Researcher: The target is a DUF1851 domain-containing protein from Saprospiraceae: MAEDFKKLIDYFPLAKLPFVLQEGSEHDFGLVNEQLPLPVLEELLAPYLPFELNDFTEILPGFHWRSAEGGYLLVFWAAQLMRYSFFIFSYSKEGVYLDNAEVAGLFSEDEILVRRMANILNPNLIHIIEGVHDATQIKVNPMSTAKWEIELLKDGKFIQLDAE

The starting design is an 80-residue minibinder: GPDPDDPNVVRVRLADADGNVLSEVYITKEELGARVIEVSGPDDLAFSADDESYTVAVPQVIDGEDYTLLVTFDWEDANR

This is the structural model for those sequences.
Amino acid sequence: MAEDFKKLIDYFPLAKLPFVLQEGSEHDFGLVNEQLPLPVLEELLAPYLPFELNDFTEILPGFHWRSAEGGYLLVFWAAQLMRYSFFIFSYSKEGVYLDNAEVAGLFSEDEILVRRMANILNPNLIHIIEGVHDATQIKVNPMSTAKWEIELLKDGKFIQLDAE
Amino acid sequence: GPDPDDPNVVRVRLADADGNVLSEVYITKEELGARVIEVSGPDDLAFSADDESYTVAVPQVIDGEDYTLLVTFDWEDANR
């Protein structure tokens, strides 16, 4: 258990909170972090991804931080065809995978482009905003941006909270 | 004018193609919500953020020149 997790977390430097994840944040990941060796990626991270690795997939390890309960949060960037995401994986203090959330990214489908940004406010709370650009509409209202929160519960699992 | 520290007030700026801020106003969220803003120019609607705020960037063409309208919200403001 802990030995495999130690191999994984070595590629995820400790983060300073708060920080923001948005388009371009992956550049910082690439500047400061070593690439994950293929065995680490395939054996320790890939089993929990909500997608399969293929020739169009790229993973950049980002950072980690500790939850209030002593678990681990790991953020990484994943490139897929027309979908660029920041994922956070939650682990117990023993290094056991518990949950994940896709908290930010750039998502394209048809003529719709979605931009999602996340502010990691504290170890257990994430604010998210999401803007949708529909190429068939030329009128926008900046107040219509979607907004919600994700909370990490004591059991290391994420729950979505709507902002009021 | 509106108090910049009021959580119901947003900052609206107009920037030129080089990023120079040409004007800045503070308006209420109610006033902003009543407006419809046309996206015009070669760029798409964009978003950016730092740990204190996030900004919606709306491309604008005014008299044939490219500008950006920047609408900035505080992360700590929970109202929509």
């Amino acid at each position: 258990m802990a030995e495999d997790f130690k191999k994984l977390i070595d590629y995820f430097p400790l983060a300073k909170l708060p920080f923001v994840l948005q388009e371009g944040s992956e550049h910082d990941f690439g500047l400061v972090n070593e690439q994950l060796p293929l065995p680490v990626l395939e054996e320790l991270l890939a089993p929990y991804l909500p997608f399969e690795l293929n020739d169009f997939t790229e993973i950049l390890p980002g950072f980690h931080w500790r939850s209030a309960e002593g678990g681990y949060l790991l953020v990484f960037w994943a490139a897929q065809l027309m979908r660029y995401s920041f994922f956070i994986f939650s682990y117990s203090k023993e290094g056991v995978y518990l949950d994940n959330a896709e908290v930010a990214g750039l998502f394209s489908e048809d003529e719709i482009l979605v931009r999602r940004m996340a502010n990691i406010l504290n170890p257990n709370l994430i604010h998210i905003i999401e803007g949708v650009h529909d190429a068939t509409q030329i009128k926008v209202n900046p107040m219509s941006t979607a907004k919600w929160e994700i909370e990490l519960l004591k059991d290391g699992k994420f729950i979505q909270l709507d902002a009021e | 004018g509106p108090d910049p520290d009021d959580p119901n007030v947003v900052r609206v700026r107009l920037a030129d193609a080089d990023g120079n801020v040409l004007s800045e106003v503070y308006i209420t969220k109610e006033e902003l919500g009543a407006r419809v803003i046309e996206v015009s120019g070669p760029d798409d609607l964009a978003f950016s953020a730092d740990d204190e705020s996030y900004t919606v960037a709306v491309p604008q063409v005014i008299d044939g020149e490219d500008y950006t309208l920047l609408v900035t919200f505080d992360w700590e403001d929970a109202n929509r």

Where do they meet?

Modeller: Along the target's strands and an adjoining loop. Binder Ile37 and Val39 form backbone hydrogen bonds with target Val140 and Ile138, while the binder's helix rests against target Met143. Binder Phe47, Tyr54 and Trp75 cover the surface around target Met117 and Ile129. All structures here are predictions, and the variants are ranked by computation, not measurement.

Researcher: How does the binder fare with G33A/A49D?

Modeller: The modelled interface improves greatly, and both mutations carry forward. In the helix, Ala33 keeps glycine's backbone hydrogen bond to target Asn141. Loop residue 49 gives up target Gln22 and Met117 and has no consistent partner. The binder shifts, bringing its Pro42 against target His133 and its Leu45 against target Ile129. This variant alone cannot apportion the credit.

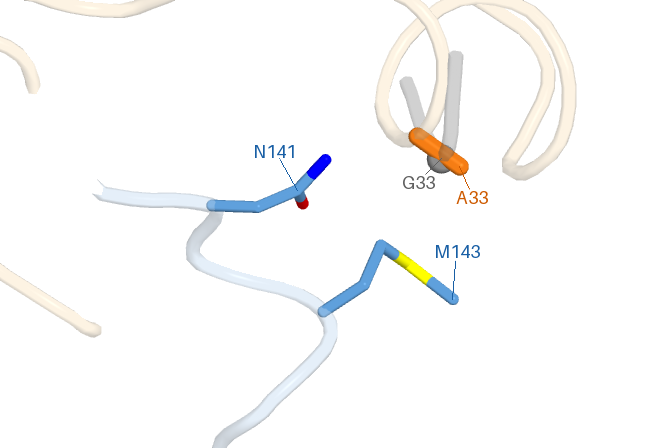
G33A near target Asn141 and Met143, with the old binder overlaid on the new pose, the old side chain gray, the new orange and target residues blue. Here and below, any dashes link polar atoms that lie close in one sampled model; the description keeps to bonds found in a majority of the models.

Researcher: What about adding E38A/A46S?

Modeller: That scores below the best design so far. Before and after, loop position 38 only grazes target Ile138 and Lys139, as strand position 46 does target Met117 and Ile129. The binder's helix loses its backbone hydrogen bonds to target Asn141, so the cost may be indirect.

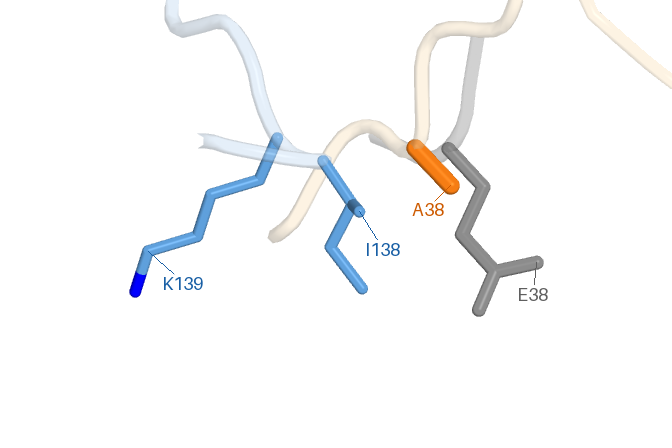
E38A beside target Ile138 and Lys139.

Researcher: And restoring glycine with A33G?

Modeller: It is computed to be strongly unfavorable. Ala33 bonds through its backbone to target Asn141, whereas the glycine variant cannot be placed reliably. Glycine can make that bond too, so alanine probably helps by steadying the helix.

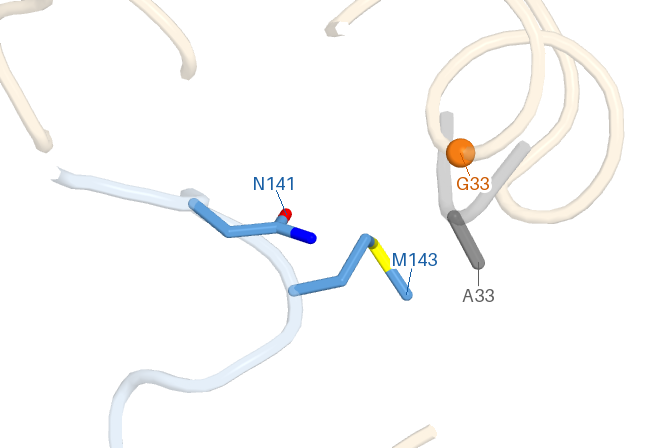
A33G beside target Asn141 and Met143.

Researcher: What does V58W do in the fourth strand?

Modeller: The modelled interface improves, making this the best design so far. Valine scarcely reaches target Val140 and Pro142, while tryptophan lies against both, plausibly burying more nonpolar surface. Binder Val39 and Ser40 also gain backbone hydrogen bonds to target Lys139 and Asp134, though Val39 loses some packing.

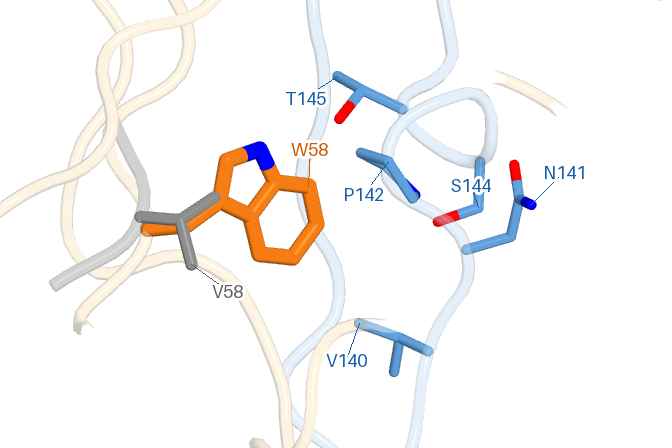
V58W with target Val140, Pro142 and Thr145.

Researcher: Suppose D49A puts the alanine back.

Modeller: It scores far below the best design so far. Asp49 has no lasting target contact, yet without it the binder's placement is uncertain. The contacts do not explain this.

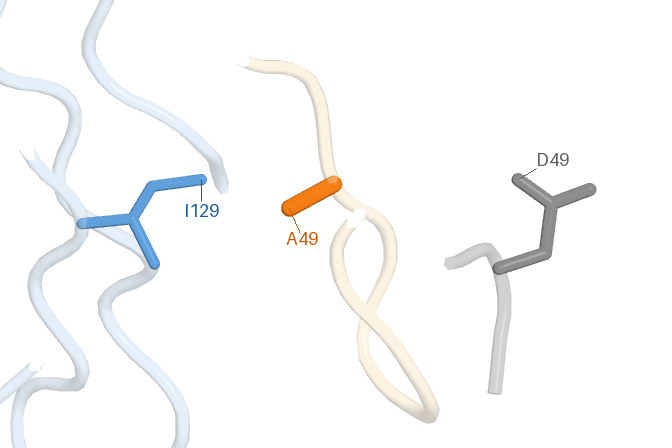
D49A near target Ile129, overlaid on the earlier pose.

Researcher: How about F47Y in the third strand?

Modeller: The modelled interface deteriorates sharply. Phe47 nestles among target Val20, Met117, Ala118, Asn119, His127 and Ile129, and tyrosine yields no dependable arrangement. This largely nonpolar site may have no room or partner for a hydroxyl.

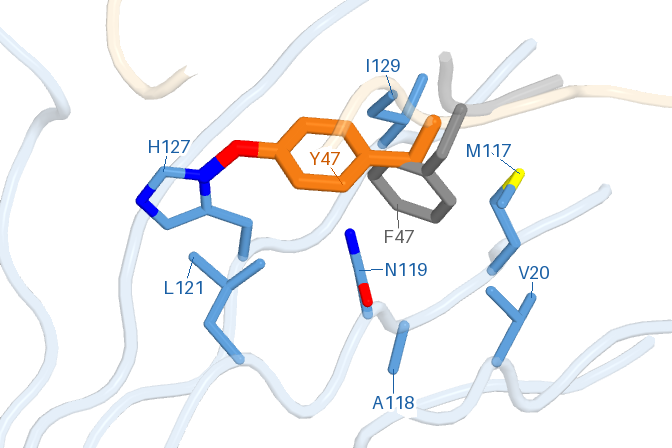
F47Y among target Val20, Met117, Asn119, His127 and Ile129.

Researcher: And I37M/F47R together?

Modeller: The pair is computed to be highly unfavorable. Loop residue Ile37 normally meets target Val140 and Pro142, and Phe47 fills its pocket, but this complex is too uncertain to assign contacts. Burying arginine's charge is a plausible cost, although methionine may contribute.

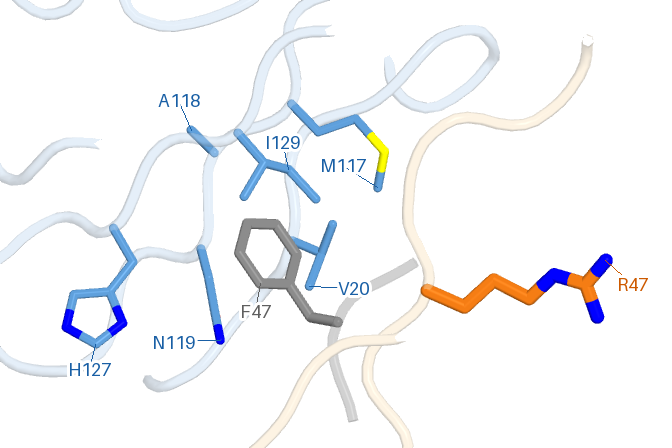
F47R overlaid on the earlier pose, near target Val20, Met117 and Ile129.

Researcher: What happens with G41Y in the loop?

Modeller: It scores far below the best design so far. Glycine only brushes the target, while tyrosine contacts target His133 and Asp134 and hydrogen bonds to the backbone of Asp134 and Gln137. However, binder Arg35 and Val39 lose backbone bonds to target Asn141 and Lys139, suggesting that the added bulk disturbs the loop.

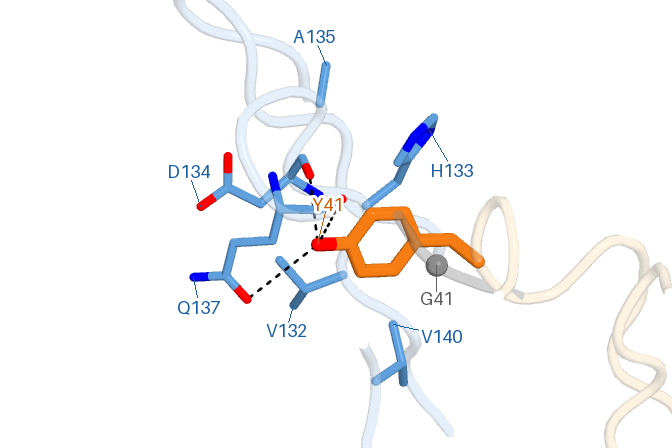
G41Y with target His133, Asp134 and Gln137.

Researcher: Where does D43T/Y54W rank?

Modeller: About level with the best design so far, so it is not kept. In the loop, Thr43 turns a marginal contact with target Arg115 into a backbone hydrogen bond. In the fourth strand, Trp54 retains target Ile129 and Lys147 and adds Thr145. Lost backbone bonds at binder Val39 and Ser40 may offset these gains.

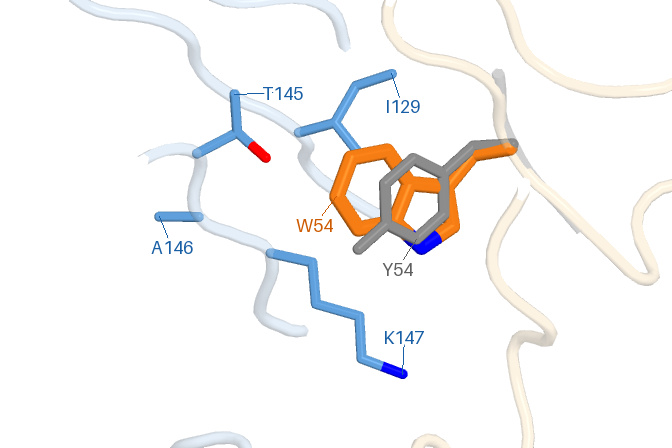
Y54W beside target Ile129, Thr145 and Lys147.

Researcher: What of the loop mutation P42N?

Modeller: The modelled interface deteriorates greatly. Proline only skims target Arg115, Gly131 and Val132, yet asparagine leaves the docking unresolved. Proline's rigidity may hold the loop in shape.

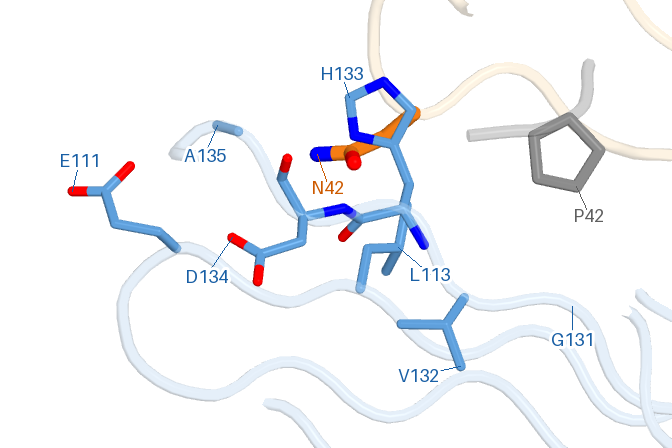
P42N overlaid on the earlier pose, near target Gly131, Val132 and His133.

Researcher: How does F47H compare?

Modeller: It is computed to be very unfavorable. Phenylalanine's seat around target Met117 and Ile129 gives way to an uncertain placement. Tyrosine, arginine and histidine all add polarity, so the pocket seems to prefer a purely nonpolar side chain.

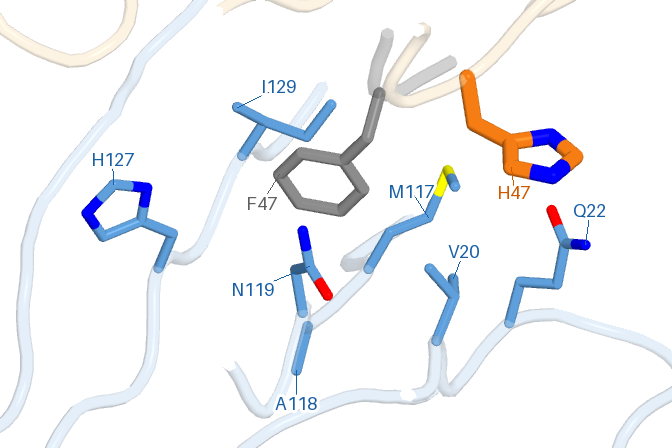
F47H overlaid on the earlier pose, among target Val20, Met117, His127 and Ile129.

Researcher: And V56F, in the fourth strand?

Modeller: That scores far below the best design so far. Phenylalanine keeps valine's contact with target Thr145 and adds Glu130, but the binder loses backbone hydrogen bonds to target Asn141 and Ile138. The ring may wedge the chains apart.

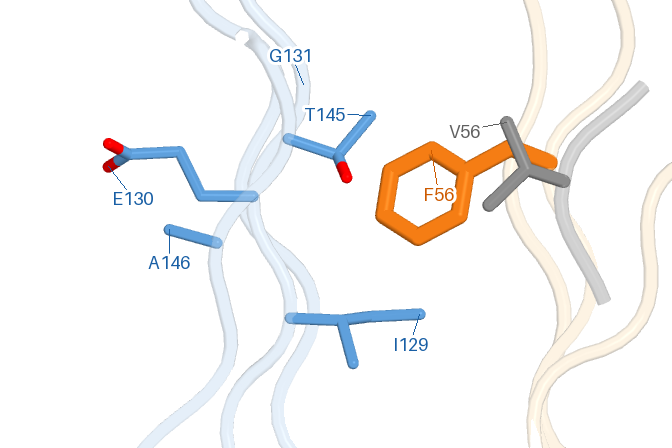
V56F with target Ile129, Glu130 and Thr145.

Researcher: What about V56Y?

Modeller: The modelled interface again deteriorates severely. Tyrosine still meets target Thr145, and binder Glu38 gains a salt bridge to target Lys139, but backbone bonds to target Asn141 and Lys139 disappear. Both aromatic replacements appear too bulky.

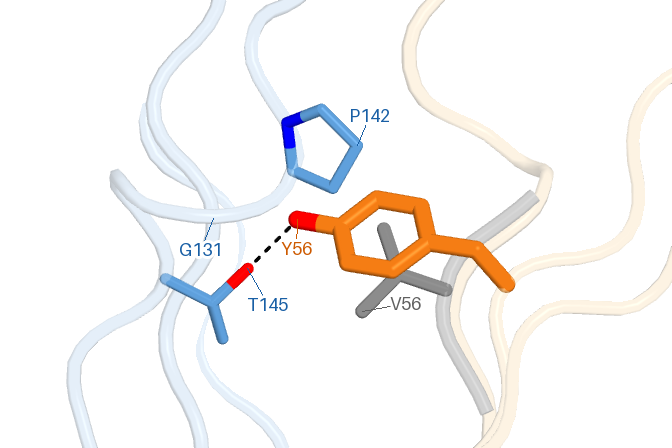
V56Y with target Gly131, Pro142 and Thr145.

Researcher: What comes of L32W/D51E?

Modeller: Together they are computed to be strongly unfavorable. In the helix, Trp32 keeps leucine's contact with target Pro142 but loses Met143. In the loop, the longer Glu51 retains target Leu121 and reaches Pro18, but lacks aspartate's hydrogen bond to target Asn119. Either loss could matter.

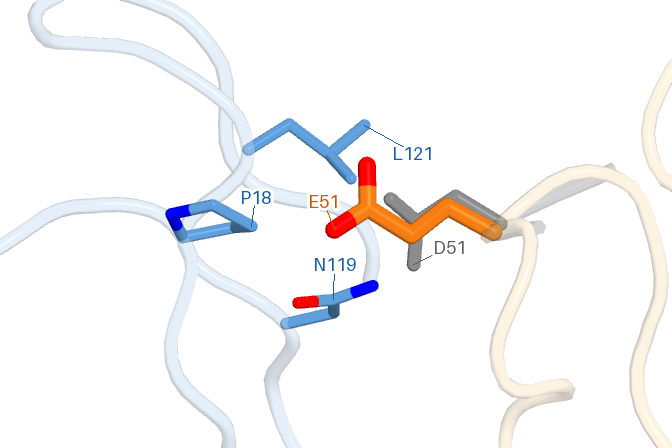
D51E near target Pro18, Asn119 and Leu121.

Researcher: And W58Y/W75F?

Modeller: This variant scores below the best design so far. Tyr58 still covers target Val140 and Pro142. Loop residue Phe75 keeps similar packing but, having no ring NH, loses tryptophan's hydrogen bonds to target His127 and Glu149. Backbone bonds to target Asn141 and Lys139 also go, and neither mutation can be blamed alone.

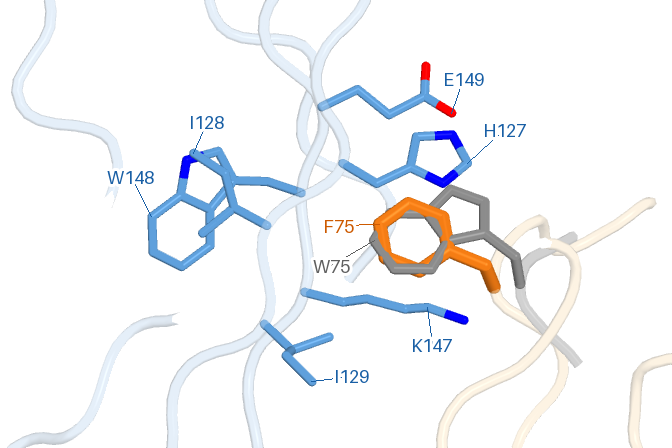
W75F against target His127, Ile129, Lys147 and Glu149.

Researcher: What does D74P do in the fifth strand?

Modeller: It is computed to be favorable and is carried forward. Aspartate hardly meets target Lys147, whereas proline's backbone accepts a hydrogen bond from it, perhaps because the ring fixes the local conformation. The gain comes despite binder Lys29 now lying near that same positive residue.

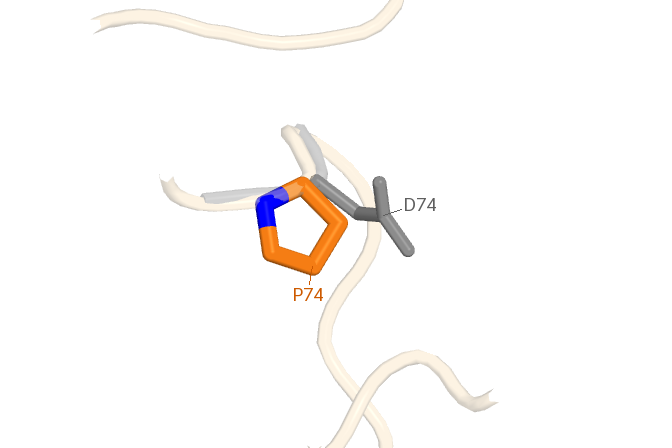
D74P, with no target residue near enough to be drawn.

Researcher: With Pro74 present, how does D49A fare?

Modeller: The modelled interface deteriorates greatly. Unlike aspartate, Ala49 settles against target Asn119, and binder Asp43 gains a salt bridge to target Arg115. But binder Phe47 loses target Val20 and Ala118, so Asp49 may work indirectly, shaping the loop that seats that ring.

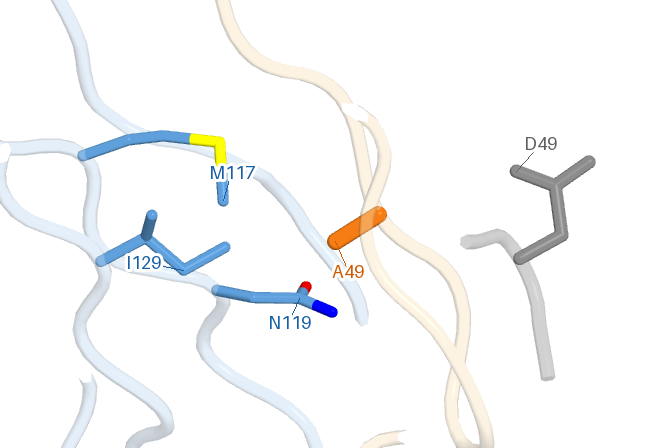
D49A near target Met117, Asn119 and Ile129, with the old binder overlaid on the new pose.

Researcher: Which design is best overall?

Modeller: The one carrying G33A/A49D/V58W/D74P, which scores far above the start and has a confidently predicted interface: GPDPDDPNVVRVRLADADGNVLSEVYITKEELAARVIEVSGPDDLAFSDDDESYTVAWPQVIDGEDYTLLVTFPWEDANR

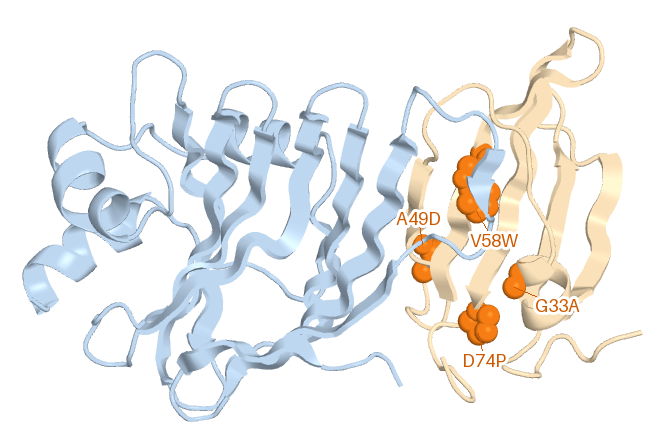
The final complex, with the target pale blue, the binder pale orange and side chains that differ from the start as orange spheres.

Researcher: So what does this target want from a binder?

Modeller: The predictions favor backbone pairing from binder Ile37 and Val39 to target Val140 and Ile138, supported by well-fitted nonpolar side chains. That means phenylalanine at 47 against target Met117 and Ile129, tryptophan at 58 over target Val140 and Pro142, and compact valine at 56. Binder Leu32, Asp51 and Trp75 also look worth keeping, for packing at 32 and hydrogen bonds at the other two, though that evidence comes from paired mutations.

They also favor binder Ala33, Pro42, Asp49 and Pro74, probably for the shape these hold. They disfavor polar groups at 47, aromatic bulk at 41 or 56, glycine at 33 and alanine at 49, even where the replacement makes new contacts.